# Recognizing a Strand and Helix Surface on a CpsB/CapC Phosphatase

An exposed β-strand beside a helix poses a mixed chemical problem: backbone groups need hydrogen-bond partners, nonpolar side chains need cover, and flanking charges need water or counter-charges. Here an 87-residue minibinder meets such a site on a CpsB/CapC family capsule biosynthesis tyrosine phosphatase from Oenococcus oeni. Every structure and binding effect described is computed, not measured.

Target sequence: MANSKKYMLIELPNNSIPEIINQVISKLREHSITVIIAHPERNLTFLNDPKELNRLARQGALYQVTSSSINGFFGKQIADFSLAMLRRGFVTTIASETHGITSDQHYHLVDAYSIANKLIGEGKTNIIKQNAVRIVKGEPVDGTT

Starting binder: HNYDLNLKLKVVPLTVETLADRQRQLRNFAEVRRVFLEAYEEWLRKNGVSEAEIARLMRAANEYFDGLEADFREETARMLREALAAQ

Backbone model:
């Protein structure tokens, strides 16, 4: 069923990975609902222990990175973590931080895609762009190969 | 321990740009909400939370989701009105 996949975008606190997230990921996965964790690159627990990215991904979580993180607006540590996530294939989508798209935020997203193009190539970056469309259309996401 | 949902996780609506995509999200919202709340209730029981406190926490969580749904429906109604006015 092409449009049967469902997604839930969740923000974690900046300073923890609450234990409930494990229950949520597992239960939703049983119902073909995939949890997307927003801006993990701004979470201190992921920054201090990147293996937690692997653990939650193994449970079925996907990751959305904020364009401002990639662009360096939150400093070098967060930018470098975001680039490492791109290289390692952890980034399903890149998004701006607002609920709508203005002209200024469009440029921030375009700049983040330009950085991704230079880092991981246009093929993998286009998959990331397409994943945002797939998510809203209820289609399975594709990984970078 | 504080088990209140909105102190632990924040549910973020997906950013969607078309009326058709918003209508799909609305159709999906009830199931996603139901499954999430089942996970939350199961987690509360695993942590030994009393039945009275579970009832209170589930009411608060439902109010939170009621608010999210109301906001999403209002925005969707606005987009529909704008689309019809453009004809």
């Amino acid at each position: 069923m092409a449009n049967s996949k469902k997604y839930m975008l969740i923000e974690l606190p900046n300073n923890s990975i609450p234990e409930i997230i494990n229950q949520v990921i597992s239960k939703l996965r049983e119902h073909s609902i995939t949890v997307i964790i927003a801006h993990p690159e701004r979470n201190l627990t992921f920054l201090n222990d990147p293996k937690e990215l692997n653990r939650l991904a193994r449970q079925g979580a996907l990751y959305q990175v904020t364009s401002s993180s990639i662009n360096g607006f939150f400093g070098k540590q967060i930018a470098d973590f975001s680039l490492a996530m791109l290289r390692r294939g952890f980034v399903t989508t890149i998004a701006s931080e607002t609920h709508g798209i203005t002209s200024d935020q469009h440029y921030h997203l375009v700049d983040a895609y330009s950085i991704a193009n230079k880092l991981i190539g246009e093929g993998k970056t286009n998959i990331i762009k397409q994943n945002a469309v797939r998510i809203v259309k209820g289609e399975p996401v594709d990984g970078t190969t | 321990h504080n088990y209140d949902l909105n102190l632990k996780l924040k549910v973020v609506p997906l950013t969607v740009e078309t009326l058709a995509d918003r209508q799909r999200q609305l159709r999906n919202f009830a199931e996603v909400r139901r499954v999430f709340l089942e996970a939350y209730e199961e987690w509360l029981r695993k942590n030994g939370v009393s039945e009275a406190e579970i009832a209170r926490l589930m009411r608060a969580a439902n109010e939170y989701f009621d608010g999210l749904e109301a906001d999403f429906r209002e925005e969707t109604a606005r987009m529909l009105r704008e689309a019809l006015a453009a004809q």

Each trial mutates the working design, the best binder so far, and is judged against it. Target residues are labelled as such; all others are the binder's.

## Trial 1: V11M, T15L and V32Y

With V11M, T15L and V32Y, predicted affinity holds. In the loop, M11 reaches target M8 and L15 reaches target T98 and H99, where their predecessors hardly touch the target. On the first helix, Y32 keeps valine's contacts and hydrogen-bonds to the backbone of target Y7. Losses elsewhere may offset these gains, and the mutations are dropped.

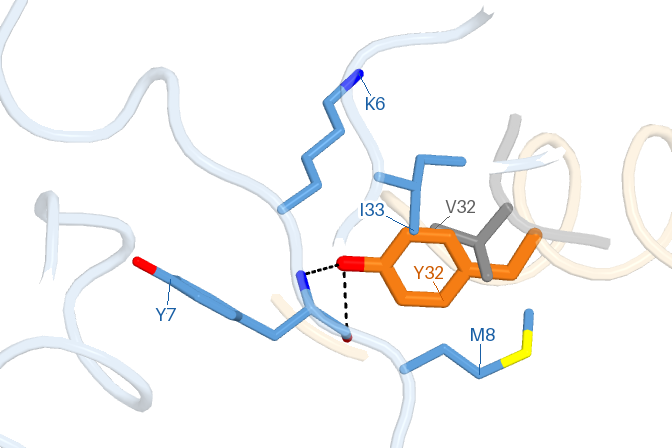
V32Y beside target K6, Y7, M8 and I33; close-ups show old side chains in gray, new ones in orange and target residues in blue. Only one of the repeated predictions is pictured each time, with dashes for its possible hydrogen bonds; the discussion ignores those that don't recur across predictions.

## Trial 2: L5I, R24Y and F36L

L5I, R24Y and F36L: a worse predicted binder, so none is kept. On the first helix, Y24 gives up arginine's hydrogen bonds to the backbone of target V136 and K137. The smaller L36 retains target M8 but loses target V24, plausibly loosening the nonpolar core. Loop residue I5 makes no lasting contact. Their separate effects are unresolved.

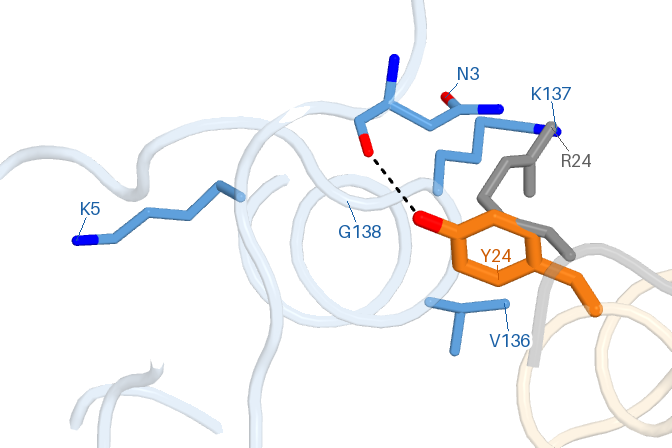
R24Y with target N3, K5, V136, K137 and G138.

## Trial 3: L9F

For L9F, the predicted binding outlook is neutral. Leucine in the binder's strand rests on target I10, whereas phenylalanine finds no stable partner. That contact seems dispensable in this pose, and L9 stays.

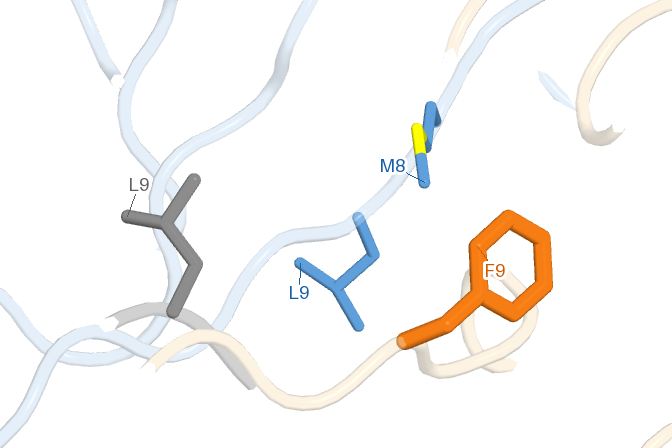
L9F near target M8 and L9, with the old binder superimposed on the new pose.

## Trial 4: R24N

Mutant R24N preserves modelled binding. The shorter asparagine only grazes target N3 and V136, losing arginine's backbone hydrogen bonds. These apparently contribute little, perhaps because water can replace them. The working design is unchanged.

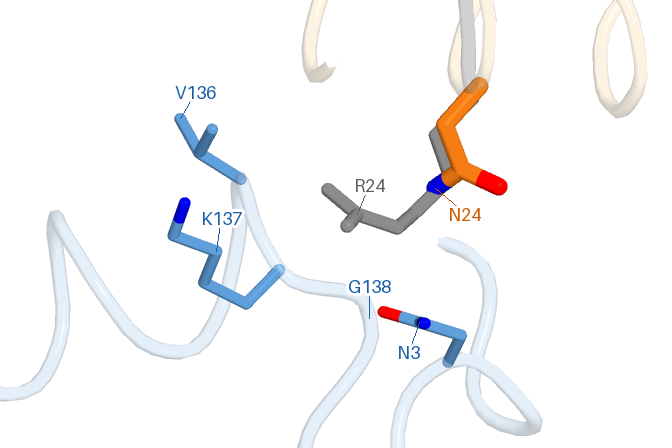
R24N with target N3, V136, K137 and G138.

## Trial 5: V35A

As a result of V35A, predicted affinity increases. Valine on the first helix presses against target K27, L28, H31 and I33; alanine touches only target L28 and H31, while E38 now lies against target K27. Removing the β-branch may relieve crowding between the helices, and alanine also suits helical geometry better. V35A enters the working design.

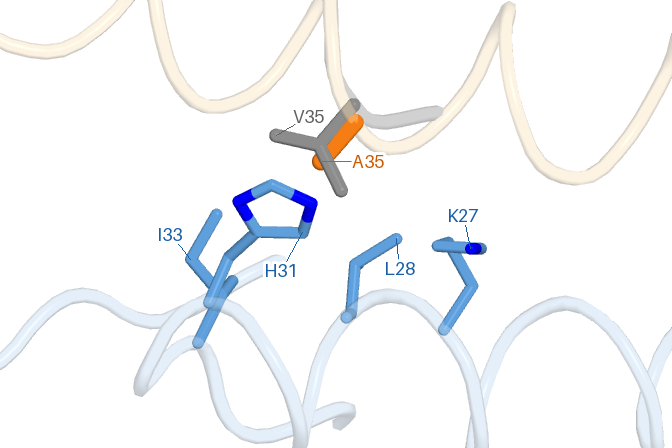
V35A facing target K27, L28, H31 and I33.

## Trial 6: L9M, E31A and F36Y

L9M, E31A and F36Y: no change in predicted binding. L9 by now covers target I10, I20 and I21, and flexible methionine adds target L12. Helical A31 loses glutamate's salt bridge to target K6, while Y36 keeps phenylalanine's contacts. Gains and losses could be cancelling, and the set is left behind.

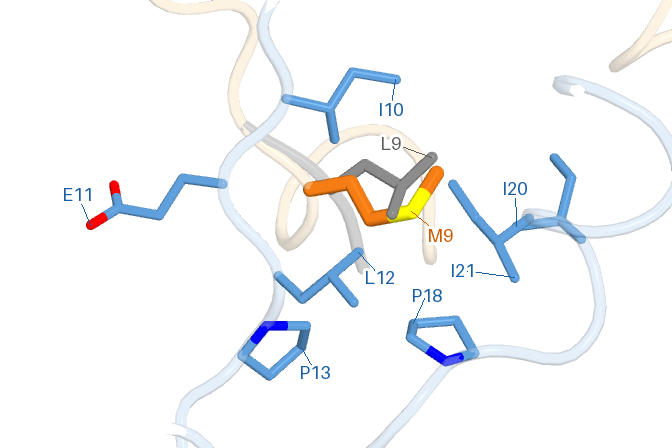
L9M with target I10, E11, L12, P13, P18, I20 and I21.

## Trial 7: Y40L

The predicted outlook for Y40L is negative. Both side chains reach from the first helix to target I20, but the pose shifts and L9 leaves target I20 and I21. The broad ring may brace an arrangement that leucine cannot, so Y40 remains.

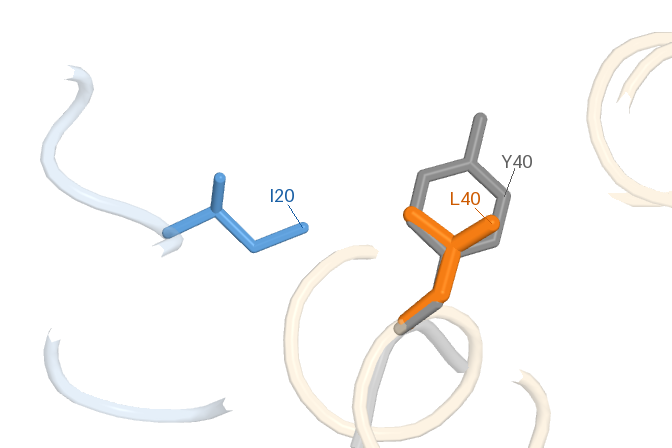
Y40L beside target I20.

## Trial 8: W43V

Mutant W43V greatly diminishes modelled binding and is discarded. Valine still touches tryptophan's partners, target I20 and Q23, and adds target V24. However, the binder moves, separating A35 from target L28 and L9 from target I20 and I21. The large indole probably supports this end of the helix as a small branched residue cannot.

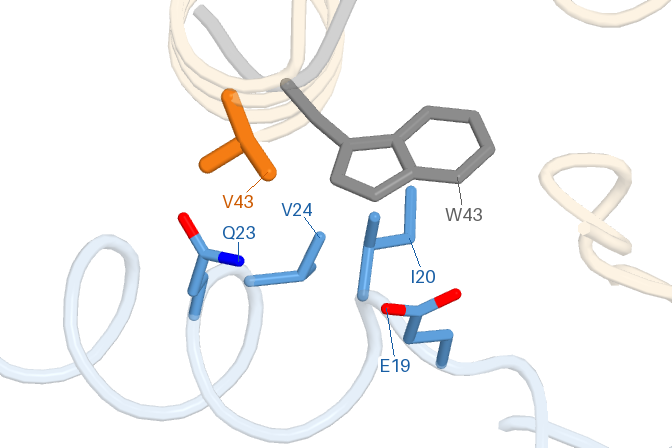
W43V with target E19, I20, Q23 and V24.

## Trial 9: N6P, L14Q and V32I

Following N6P, L14Q and V32I, predicted affinity increases. Loop residue N6 has no steady partner, but proline settles on target P18 and I20. Q14 exchanges leucine's nonpolar contact with target I135 for hydrogen bonds to the backbone of target K5 and I135. I32 keeps target M8 and I33 while releasing target K6.

The pose shifts: L7 covers target I10 and I20, and K8 pairs backbone to backbone with target E11. A stiffer loop and better strand pairing could explain the gain, though no single mutation can be credited. All three join the working design.

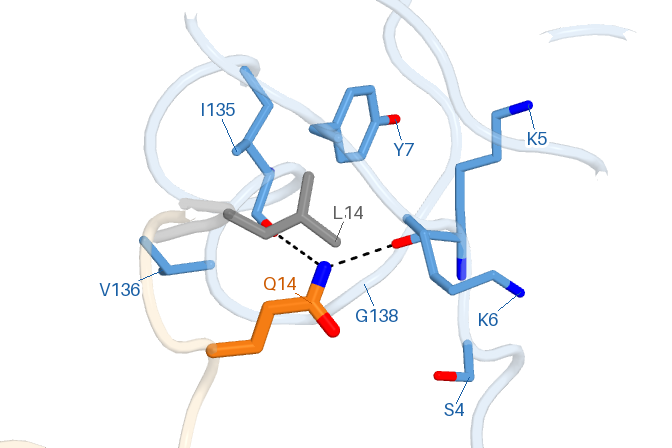
L14Q with target S4, K5, K6, Y7, I135, V136 and G138, the old binder superimposed on the new pose.

## Trial 10: L5I

L5I: no change in computed binding. Leucine merely brushes target I20, and isoleucine has no persistent contact. This loop position appears peripheral, and L5 stays.

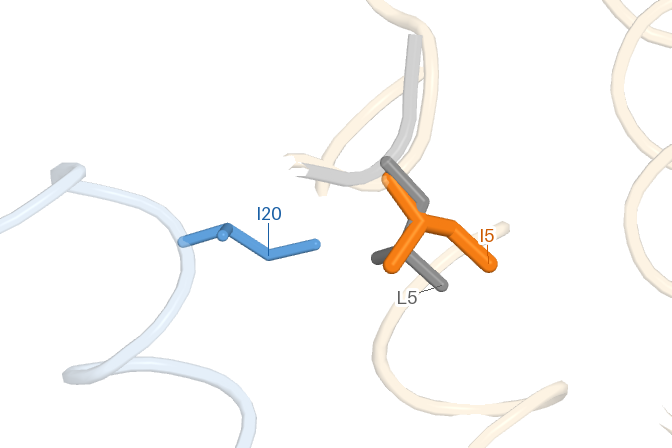
L5I near target I20.

## Trial 11: K10R

The modelled outlook for K10R is neutral. Arginine preserves lysine's positive charge, its packing and its backbone pairing with target L9. An added hydrogen bond to target H99 brings no evident benefit, and K10 is retained.

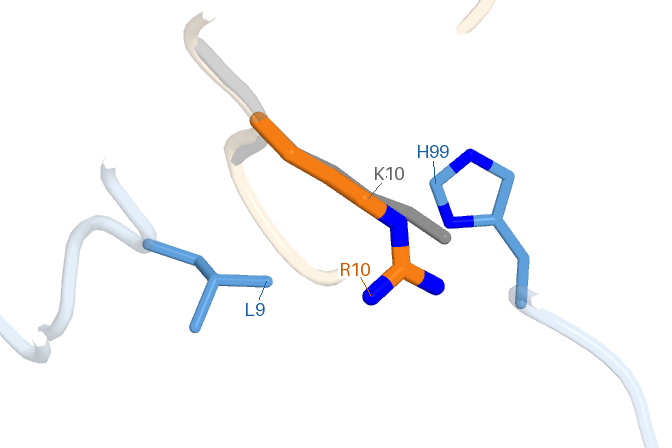
K10R with target L9 and H99.

## Trial 12: K10D

Mutant K10D sharply diminishes predicted binding and is rejected. Pairing with target L9 survives, but Q14 loses its hydrogen bond to target K5, and T15 loses those to target V136. Unlike lysine and arginine, aspartate is short, negative and poorly suited to strands. It may be repelled by nearby target E11 or unsettle the following loop.

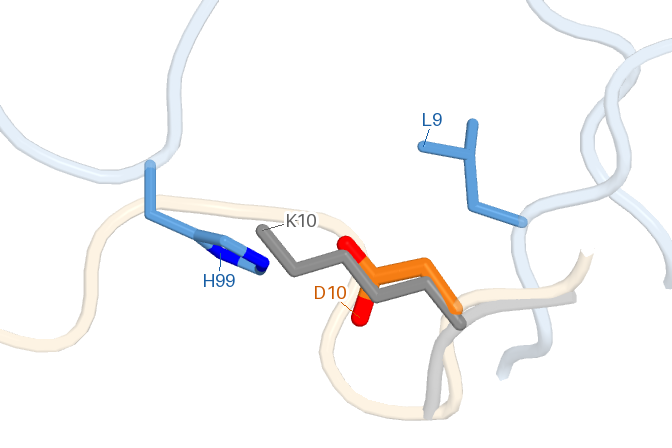
K10D with target L9 and H99.

## Trial 13: L5Y, L9F and A39E

As a result of L5Y, L9F and A39E, predicted affinity falls steeply. Y5 finds no partner, and F9 trades target M8 for target I20 and I21. Helical E39 hydrogen-bonds to target Q23 but puts a bulkier, charged group where alanine fits against target V24 and K27. The pose shifts, the strand pairs in a different register, and P6 loses its contacts. Either crowding at 39 or the ring at 9 could be responsible; nothing is kept.

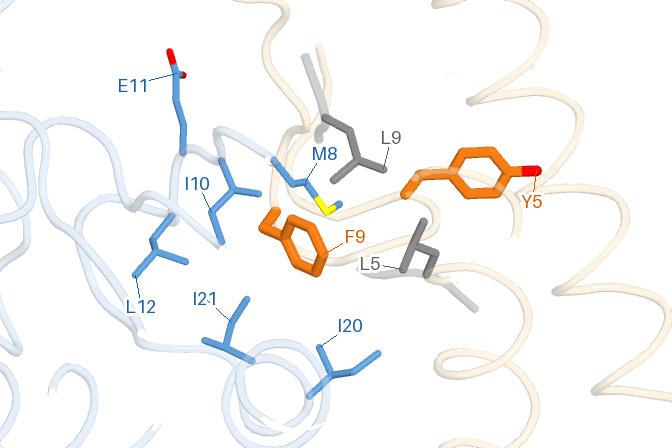
L9F and L5Y with target M8, I10, E11, L12, I20 and I21, the old binder superimposed on the new pose.

## Trial 14: P6R, K8E and N28H

P6R, K8E and N28H: a far worse predicted binder, also discarded. R6 abandons proline's contacts with target P18 and I20. E8 touches target P18 instead of pairing with target E11, possibly through charge repulsion. Helical H28 touches target K6 as asparagine does. The pose shifts and L7 loses its partners, suggesting that the loop and strand mutations matter most.

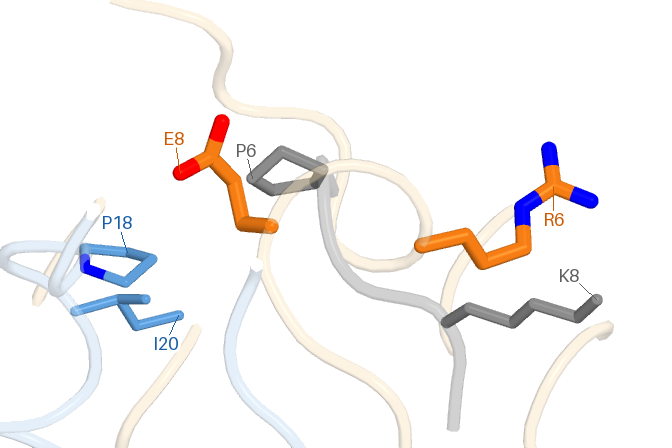
K8E and P6R near target P18 and I20, the old binder superimposed on the new pose.

## Trial 15: F36Y

For F36Y, the predicted outlook is strongly negative. The ring still meets target M8 and V24, but the pose shifts, L9 leaves target I10, and Q14 loses its bond to target K5. A hydroxyl may be costly in these nonpolar surroundings. Since trial 6 tolerates it, any cost seems to depend on the pose or accompanying mutations. F36 stays.

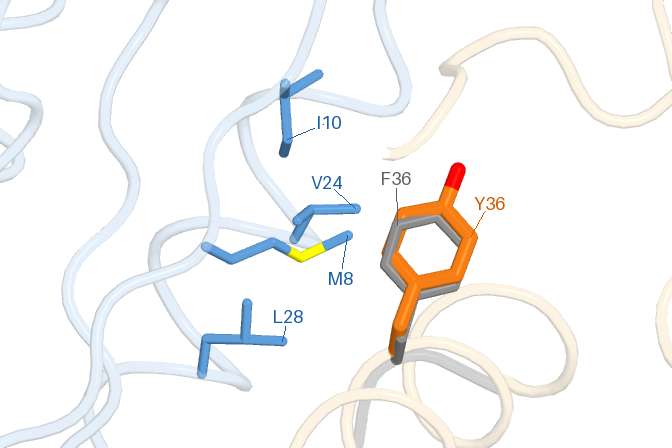
F36Y among target M8, I10, V24 and L28.

## Trial 16: E42S

Mutant E42S preserves computed binding. Serine on the first helix maintains the hydrogen bond to target Q23 but forfeits the salt bridge to target K27. That bridge may be redundant because E38 pairs with the same lysine. The working design keeps E42.

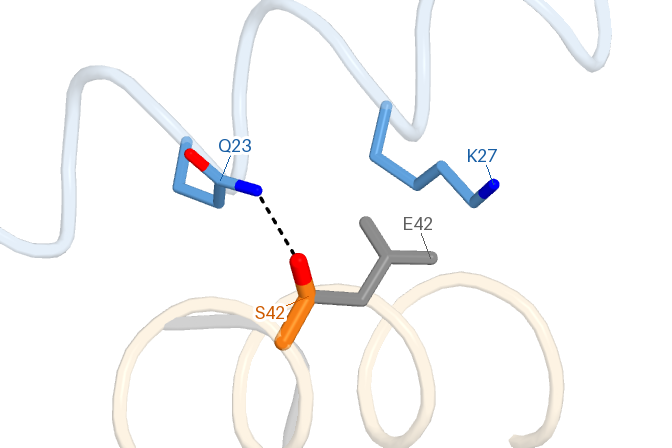
E42S with target Q23 and K27.

## Trial 17: L5I, L9I and Y40F

With L5I, L9I and Y40F, predicted affinity drops greatly, and the set is rejected. I5 again lacks a partner. The β-branched I9 keeps target M8 but loses target I10, while F40 still touches target I20 without tyrosine's hydroxyl. T15 also loses a hydrogen bond to target V136. L5I alone is neutral, which points toward 9 or 40, but the contacts do not explain so large a loss.

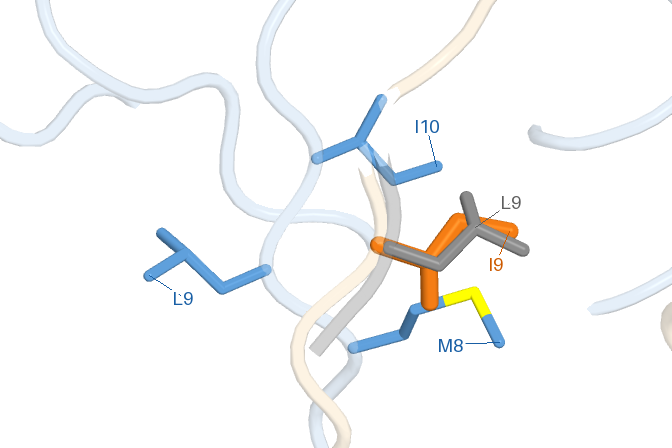
L9I with target M8, L9 and I10.

## The resulting design

The best design is that of trial 9, carrying N6P, L14Q, V32I and V35A. It is predicted to bind far better than the starting binder, with a confidently modelled interface.

Final binder: HNYDLPLKLKVVPQTVETLADRQRQLRNFAEIRRAFLEAYEEWLRKNGVSEAEIARLMRAANEYFDGLEADFREETARMLREALAAQ

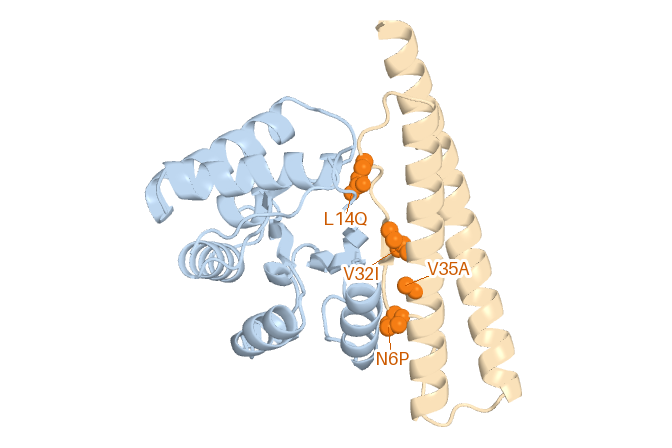
The final complex, with the target in pale blue, the binder in pale orange and side chains differing from the start as orange spheres.

## What this target asks of a binder

The predictions favor a binder strand whose residues 8 and 10 pair with the backbone of target E11 and L9, with a long, positive side chain at 10. On one side, P6, L7 and L9 cover the nonpolar patch of target M8, I10, P18 and I20. On the other, polar Q14 and T15 hydrogen-bond to the target backbone. The evidence for P6, Q14 and I32 is joint.

Along the helix, the predictions favor shape matching: small alanine at 35 and probably 39, nonpolar I32 and F36 over target M8, and large aromatics Y40 and W43 against target I20. Positions 5, 24 and 42 appear more forgiving. The changes to avoid are shrinking 40 or 43, adding a hydroxyl at 36 in the final pose, and placing acid at 10 or possibly 8. Extra contacts alone are a poor guide, since the largest predicted losses generally accompany a displaced pose or broken hydrogen bonds to the target backbone.